Scientist: The target is a bacterial glutaredoxin domain-containing protein, possibly just one domain of it. The site spans helices, a strand and neighboring loops, and the binder is a nanobody.

Target sequence: MSNFKNIVLYRMVTPEKVCPYGLKAKALFEQKGWSFEDNHLKTRAETDAFKAKYNLQTTPLIFIDGKQIGGYSDLLEFLGEK

Starting nanobody: EVQLVESGGGLVQPGGSLRLSCAASGFTSRIDMMAWYRQAPGKGRELVAGILSSGYADYADSVKGRFTISRDNAKNTLYLQMNSLRPEDTAVYYCAAELKTDGNEDDIFFYWGQGTLVTVSS

The predicted pose of the binder on its target:
Amino acid sequence: MSNFKNIVLYRMVTPEKVCPYGLKAKALFEQKGWSFEDNHLKTRAETDAFKAKYNLQTTPLIFIDGKQIGGYSDLLEFLGEK
Amino acid sequence: EVQLVESGGGLVQPGGSLRLSCAASGFTSRIDMMAWYRQAPGKGRELVAGILSSGYADYADSVKGRFTISRDNAKNTLYLQMNSLRPEDTAVYYCAAELKTDGNEDDIFFYWGQGTLVTVSS
């Protein structure tokens, strides 16, 4: 199916907000038929700690085969889809 | 500015159905994602369902299989079809919209409607 063996998605799903770019990444993987690990950041505090740990300004965060790809825009660039 | 106005709430028996609507007006061309939230008396607000402009939808586990979110992009209207209603679905339901920004930020402006009350009681 895909050439990728391991896709990991971290995205914000909290009582106050669902990250639209995280949802777009999930939709893309499902459209492609690619298996992925869907990890929810469930509170603002958890999200802030996660962003600090990976030195991120935003979420989502995507890994492919252990490589940190970045967010949704970085994913599109990585796939050559701009 | 985006304005959101919910309608369709009311009193319904357990096992019944309701269809909520949310009309969006203002700078609607920048709307990216729309969602339904709810807040029961004395409880925190929770996400019910979200939908992208593409039509891709995602649901809270508590409503999956019973509720259907949809949107009509031409009319800038969001819907929530609620079936098999239970007393625990009693809440004020809020429409929310997130606007696109010029950047790749996940902290996007969130606009909220004033809410519509759904009461599920025998």

Colleague: All structures and binding outcomes here are computed predictions, with nothing measured experimentally. Residues are numbered sequentially along each chain, not by an antibody scheme. The best design so far serves as the template for each set of mutations.

Scientist: What do D58W, E105Q and F110K do together?

Colleague: They are predicted to destabilize the complex. In CDR2, Asp58 forms a salt bridge with target Arg11 and rests against Leu23 and Lys26. In CDR3, Glu105 meets target Thr58, while Phe110 grazes target Glu16 and Lys17. The mutant cannot be placed reliably. Losing the salt bridge may matter, but the three effects are inseparable.

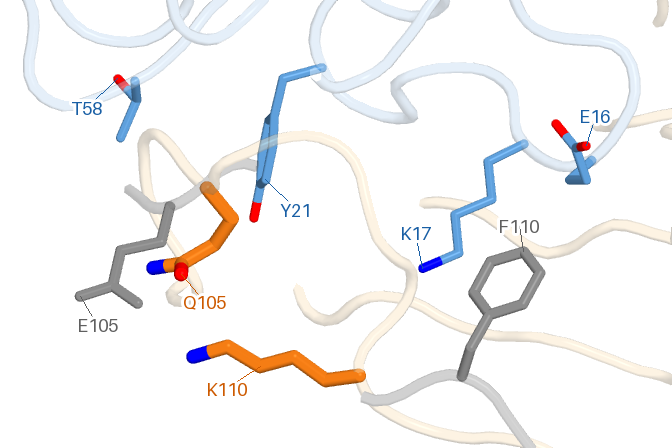
E105Q and F110K are shown with target Glu16, Lys17, Tyr21 and Thr58, with old side chains gray, new ones orange and target residues blue. The close-ups each come from a single predicted structure, whose polar contacts are dashed; the text counts only contacts that most of the models share.

Scientist: And E105S alone?

Colleague: The predicted effect is neutral. Glutamate lies against target Thr58, whereas serine only brushes it, along with target Cys19, Tyr21 and Thr59. The long acidic side chain seems dispensable. The template stays unchanged.

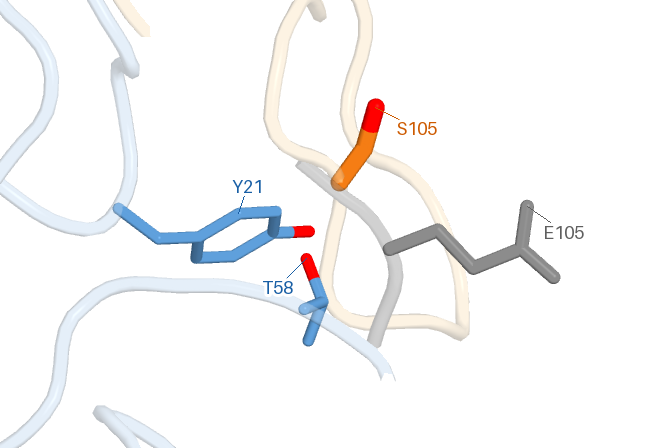
E105S is shown with target Tyr21 and Thr58.

Scientist: What about D32I, Y56H and E105W?

Colleague: That design is computed to be strongly unfavorable. In the template, CDR1's Asp32 pairs with target Lys24, and CDR2's Tyr56 lies across target Leu23, Lys26, Ala27 and Glu30, hydrogen bonding to that glutamate. No dependable binding geometry emerges for the mutant. Isoleucine cannot form a salt bridge, histidine has less reach than tyrosine, and tryptophan adds bulk near target Thr58, so any could contribute.

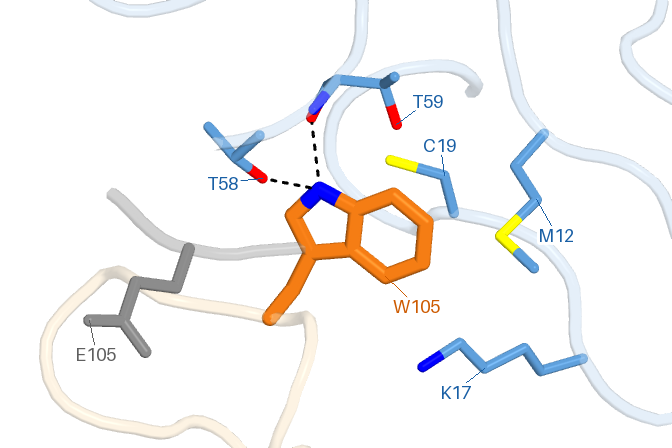
E105W is shown with target Met12, Lys17, Cys19, Thr58 and Thr59.

Scientist: How does L52V fare?

Colleague: It is predicted to destabilize the complex greatly. Leu52 in CDR2 sits against Leu23 and Lys24 on a target helix, and with valine the binder's placement becomes uncertain. Valine is also hydrophobic, but shorter and branched nearer the backbone, which suggests that shape matters here.

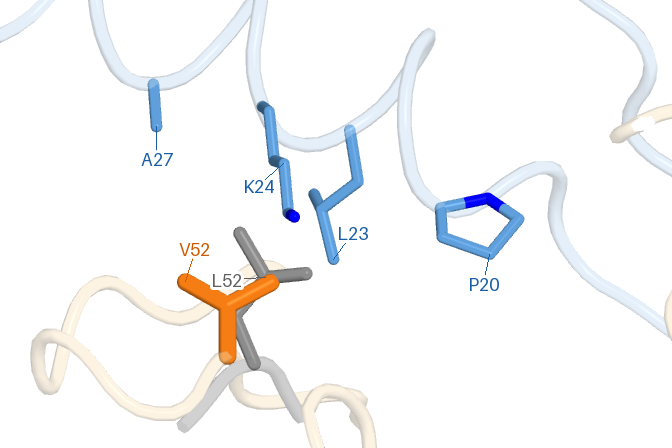
L52V is shown with target Pro20, Leu23, Lys24 and Ala27.

Scientist: What happens with E98L in CDR3?

Colleague: Predicted binding is about the same, so the template stands. Both side chains contact target Pro20, which evidently requires no charge. Elsewhere, binder Asp106 loses its packing against target Thr58.

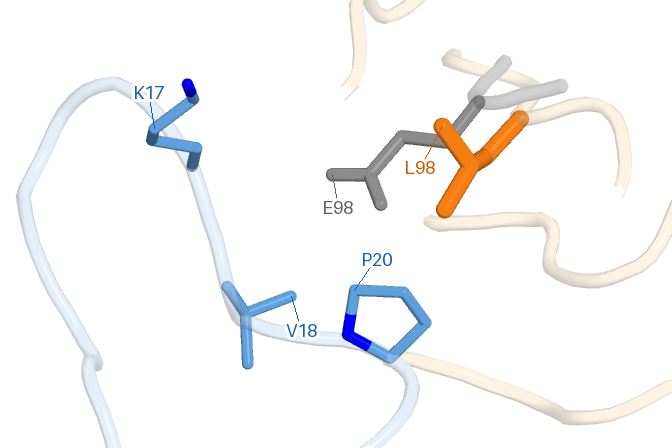
E98L is shown with target Lys17, Val18 and Pro20.

Scientist: And Y56D?

Colleague: The predicted effect is strongly negative. Tyrosine's ring covers the target helix from Leu23 to Glu30, whereas the mutant has no trustworthy arrangement. Aspartate probably covers too little of that surface, and it would offer target Glu30 a like charge in place of a hydrogen bond donor.

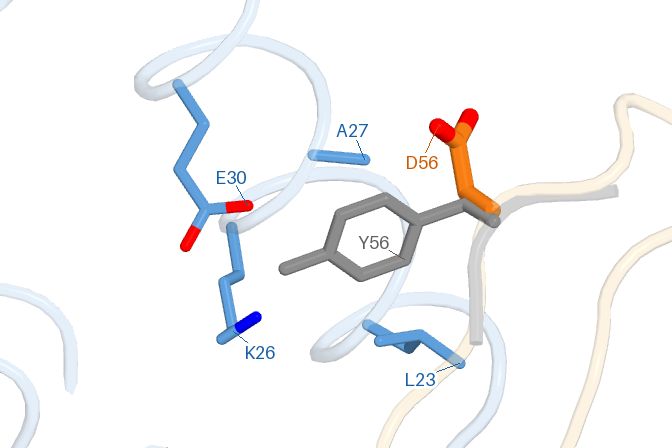
Y56D is shown with target Leu23, Lys26, Ala27 and Glu30.

Scientist: What comes of N104D, E105S and F109R, all in CDR3?

Colleague: They are computed to be favorable, and this design becomes the template. Position 104 gives up a faint contact with target Thr58, and position 105 trades its packing there for a light touch on target Tyr21. Neither residue at 109 engages the target consistently. Binder Ile108, however, gains a hydrogen bond from its backbone to target Lys17. The loop may settle differently, but the mutated residues' own contacts don't explain the gain.

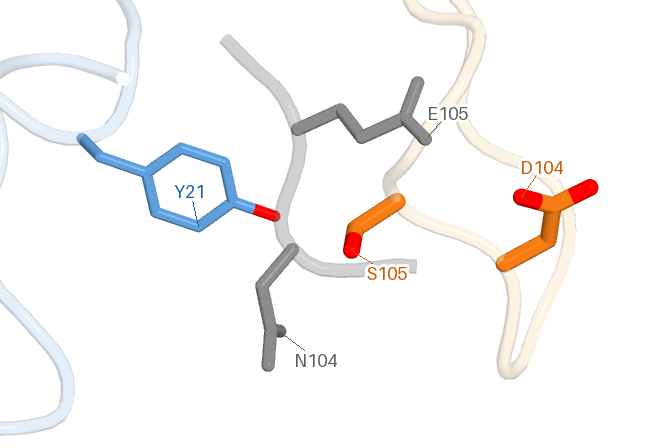
E105S and N104D are shown with target Tyr21, with the old binder laid onto the new pose.

Scientist: How about L52F with Y56L?

Colleague: The pair is computed to be highly unfavorable. Leu52 and Tyr56 share the target helix around Leu23, and the mutant's contacts cannot be assigned with confidence. Phenylalanine may crowd that surface, while leucine cannot hydrogen bond to target Glu30.

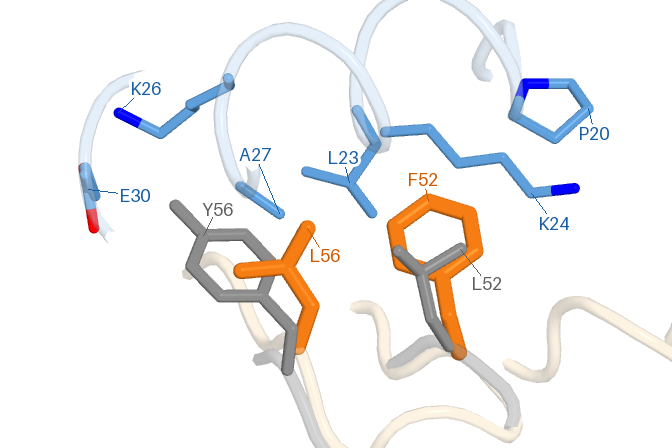
Y56L and L52F are overlaid on the template's pose with target Pro20, Leu23, Lys24, Lys26, Ala27 and Glu30.

Scientist: What do D58M, E98Y and I108D give?

Colleague: Their predicted effect is negative. Met58 still touches target Leu23 but loses the Arg11 salt bridge and the Lys26 contact. Tyr98 meets target Pro20, as glutamate does. Ile108 nestles against target Pro20 and Tyr21 and bonds through its backbone to Lys17, whereas Asp108 holds no lasting contact. The binder's framework Tyr37 also loses contacts with target Thr14 and Pro15. Removing a paired charge and putting a charge on a nonpolar patch are both plausible costs.

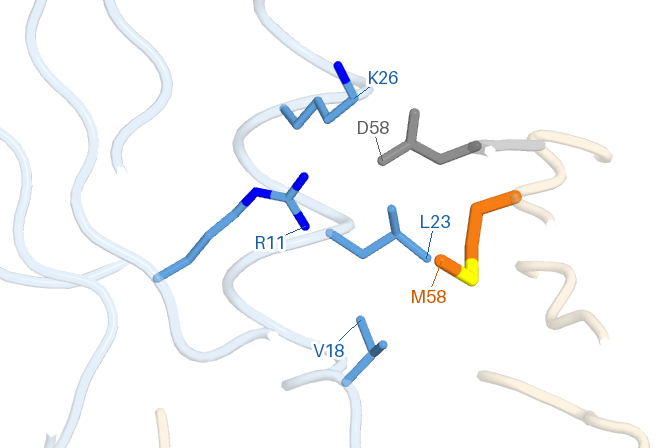
D58M is shown with target Arg11, Val18, Leu23 and Lys26.

Scientist: And L52V, D58N and K100N?

Colleague: Together they are predicted to destabilize the complex severely. No reliable pose remains to inspect. Asn58 lacks the charge that pairs with target Arg11, and Asn100 in CDR3 may not reach target Tyr21, to which Lys100 hydrogen bonds. L52V is very damaging alone in the starting design, so it might suffice here.

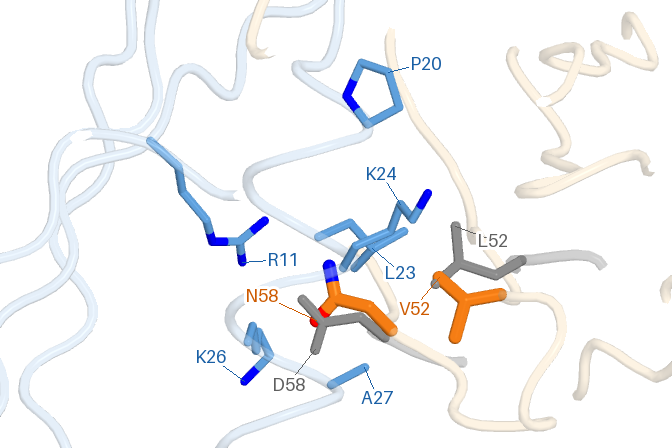
L52V and D58N are shown with target Arg11, Pro20, Leu23, Lys24, Lys26 and Ala27.

Scientist: What about Y56L with I108F?

Colleague: The predicted effect is large and negative. Leucine removes the ring and hydroxyl facing target Glu30, and phenylalanine may fit poorly where isoleucine meets target Pro20 and Tyr21. With the new geometry uncertain, neither mutation can be singled out.

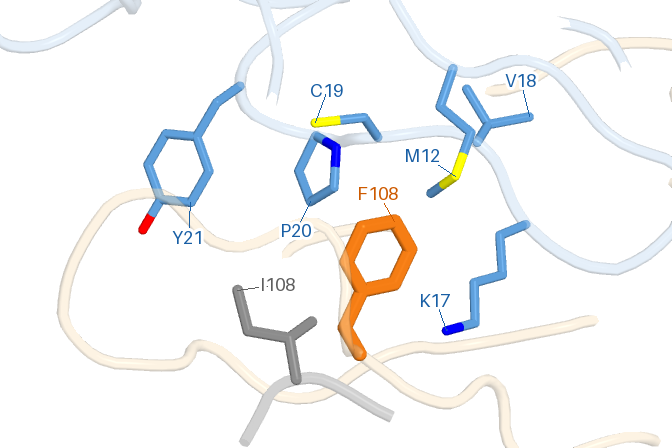
I108F is shown with target Met12, Lys17, Val18, Cys19, Pro20 and Tyr21.

Scientist: How do D32S, Y56H and D58S fare?

Colleague: This combination is computed to be very unfavorable. The serines remove the acidic partners of target Lys24 and Arg11, and histidine offers the helix a smaller ring. Those losses could explain why the binder finds no convincing placement.

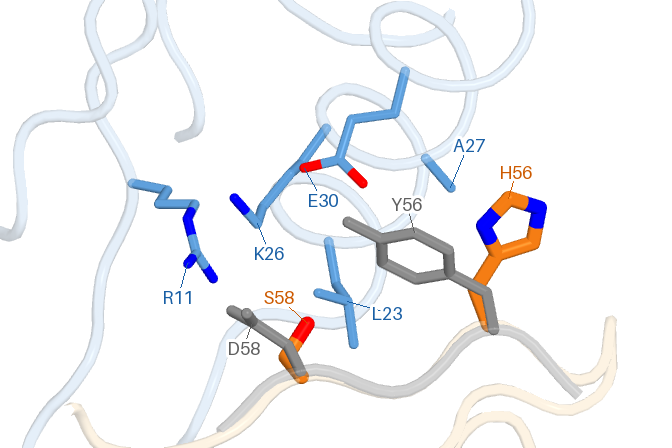
Y56H and D58S are overlaid on the template's pose with target Arg11, Leu23, Lys26, Ala27 and Glu30.

Scientist: And R109P?

Colleague: It is predicted to stabilize the complex and joins the template. Neither arginine nor proline keeps contact with the target, but other binder residues gain. Leu52 reaches target Pro20, Glu98 forms a salt bridge with target Lys17, and the Asp104 backbone hydrogen bonds to target Thr58. Proline restricts backbone motion, so it may hold CDR3 in a suitable shape.

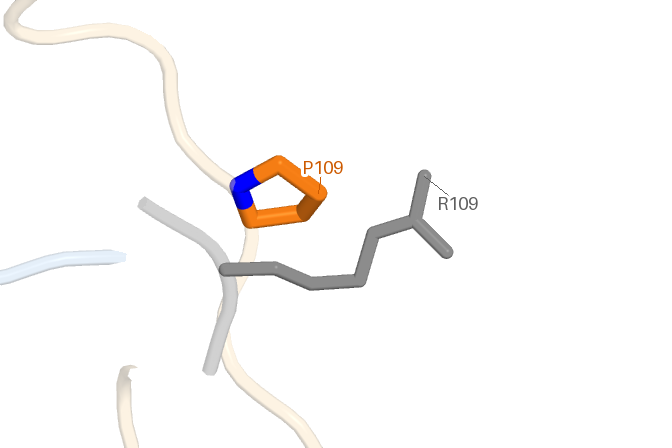
R109P is shown with no target residue near enough to be drawn.

Scientist: What follows from R30S, D58E and E98T?

Colleague: They are computed to be roughly neutral and are not carried forward. Position 30 in CDR1 has no persistent contact either way. Glu58 keeps the salt bridge to target Arg11 and adds one to Lys26, but lies near the target's like-charged Asp38. Thr98 loses the bridge to target Lys17 and only skims Pro20. Binder Thr101 gains a hydrogen bond to target Tyr21, binder Asp104 shifts from target Thr58 to Tyr72 and Ser73, and binder Leu52 leaves target Pro20. Gains and losses may cancel.

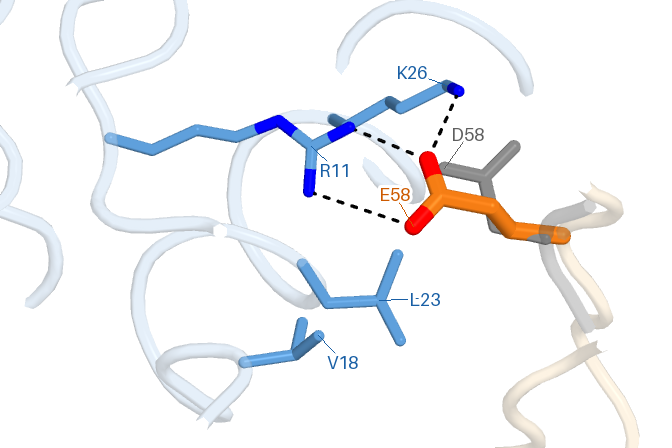
D58E is shown with target Arg11, Val18, Leu23 and Lys26.

Scientist: What does L52Y do?

Colleague: A large destabilization is predicted. The template's leucine fits against target Pro20, Leu23 and Lys24, while tyrosine leaves the binding mode unresolved. Since the smaller valine also fares badly, this spot appears to need leucine's particular size and shape.

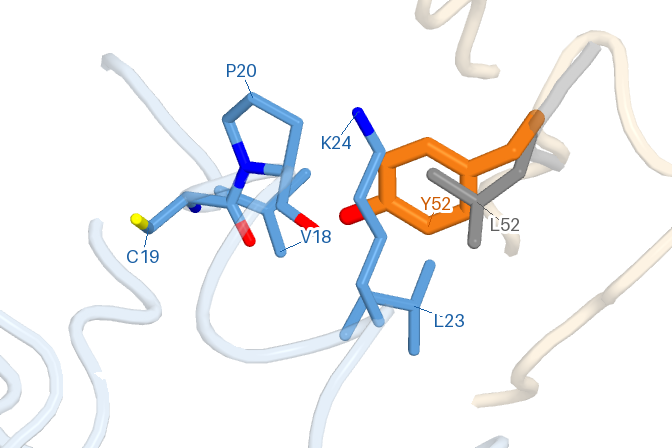
L52Y is overlaid on the template's pose with target Val18, Cys19, Pro20, Leu23 and Lys24.

Scientist: And M33L with E98T?

Colleague: The predicted effect is positive, and both are kept. In CDR1, Leu33 retains methionine's contacts with target Val18 and Pro20, though not Leu23. Thr98 again gives up target Lys17 and grazes Pro20. Binder Asp58 gains a salt bridge to target Lys26, and binder Thr101 hydrogen bonds to target Tyr21. Binder Asp104 trades its bond with target Thr58 for one to the Tyr72 backbone, while binder Leu52 loses target Pro20. Much of this also appears in the neutral design containing E98T, so neither mutation earns the credit alone.

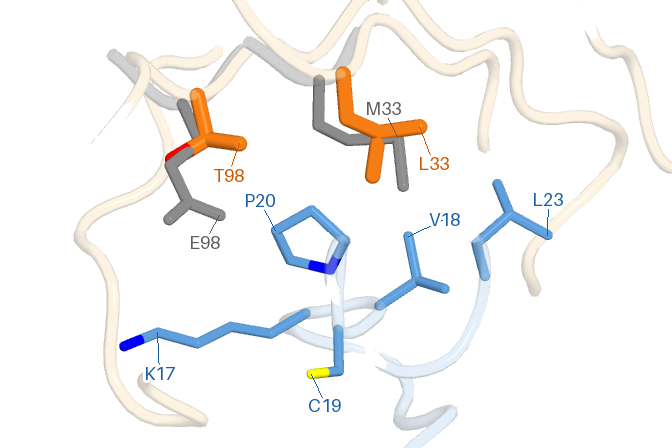
M33L and E98T are shown with target Lys17, Val18, Cys19, Pro20 and Leu23.

Scientist: Which design is best overall?

Colleague: That one, carrying M33L, E98T, N104D, E105S and F109P relative to the start. Its predicted binding is far better than the starting nanobody's, and its interface is modelled with confidence.

Final nanobody: EVQLVESGGGLVQPGGSLRLSCAASGFTSRIDLMAWYRQAPGKGRELVAGILSSGYADYADSVKGRFTISRDNAKNTLYLQMNSLRPEDTAVYYCAATLKTDGDSDDIPFYWGQGTLVTVSS

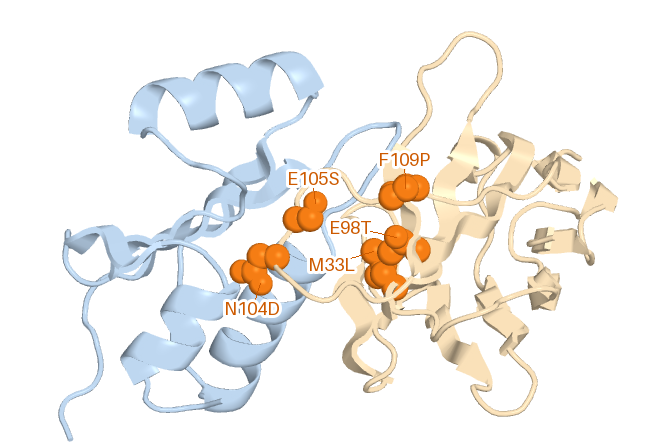
The whole final complex shows the target in pale blue and the binder in pale orange, with side chains that differ from the start as orange spheres.

Scientist: So what does this target want from a binder?

Colleague: The predictions favor a closely fitted nonpolar center. Binder Leu52 and Tyr56 cover the target helix around Leu23, with the tyrosine also bonding to target Glu30, and single mutations support both choices. Binder Leu33, Leu47 and Ile108 cover the patch formed by target Val18, Pro20 and Tyr21, while binder Tyr37 hydrogen bonds to the adjoining loop's backbone.

Around that center, they favor acidic side chains facing the target's basic ones. Binder Asp32 pairs with target Lys24, Asp58 with target Arg11 and Lys26, Asp106 with target Arg44 and Lys51, and Asp107 with target Lys17 and Arg44, although none is tested alone. In CDR3, they favor proline at 109, probably for loop shape, and the best design has Thr101 bonding to target Tyr21 and Asp104 to target Tyr72 and Ser73.

Binder positions 98 and 105 tolerate some variety. The predictions argue against shrinking or enlarging Leu52 and against replacing Tyr56. Less directly, they argue against putting a charge at 108 or removing the acids at 32 and 58.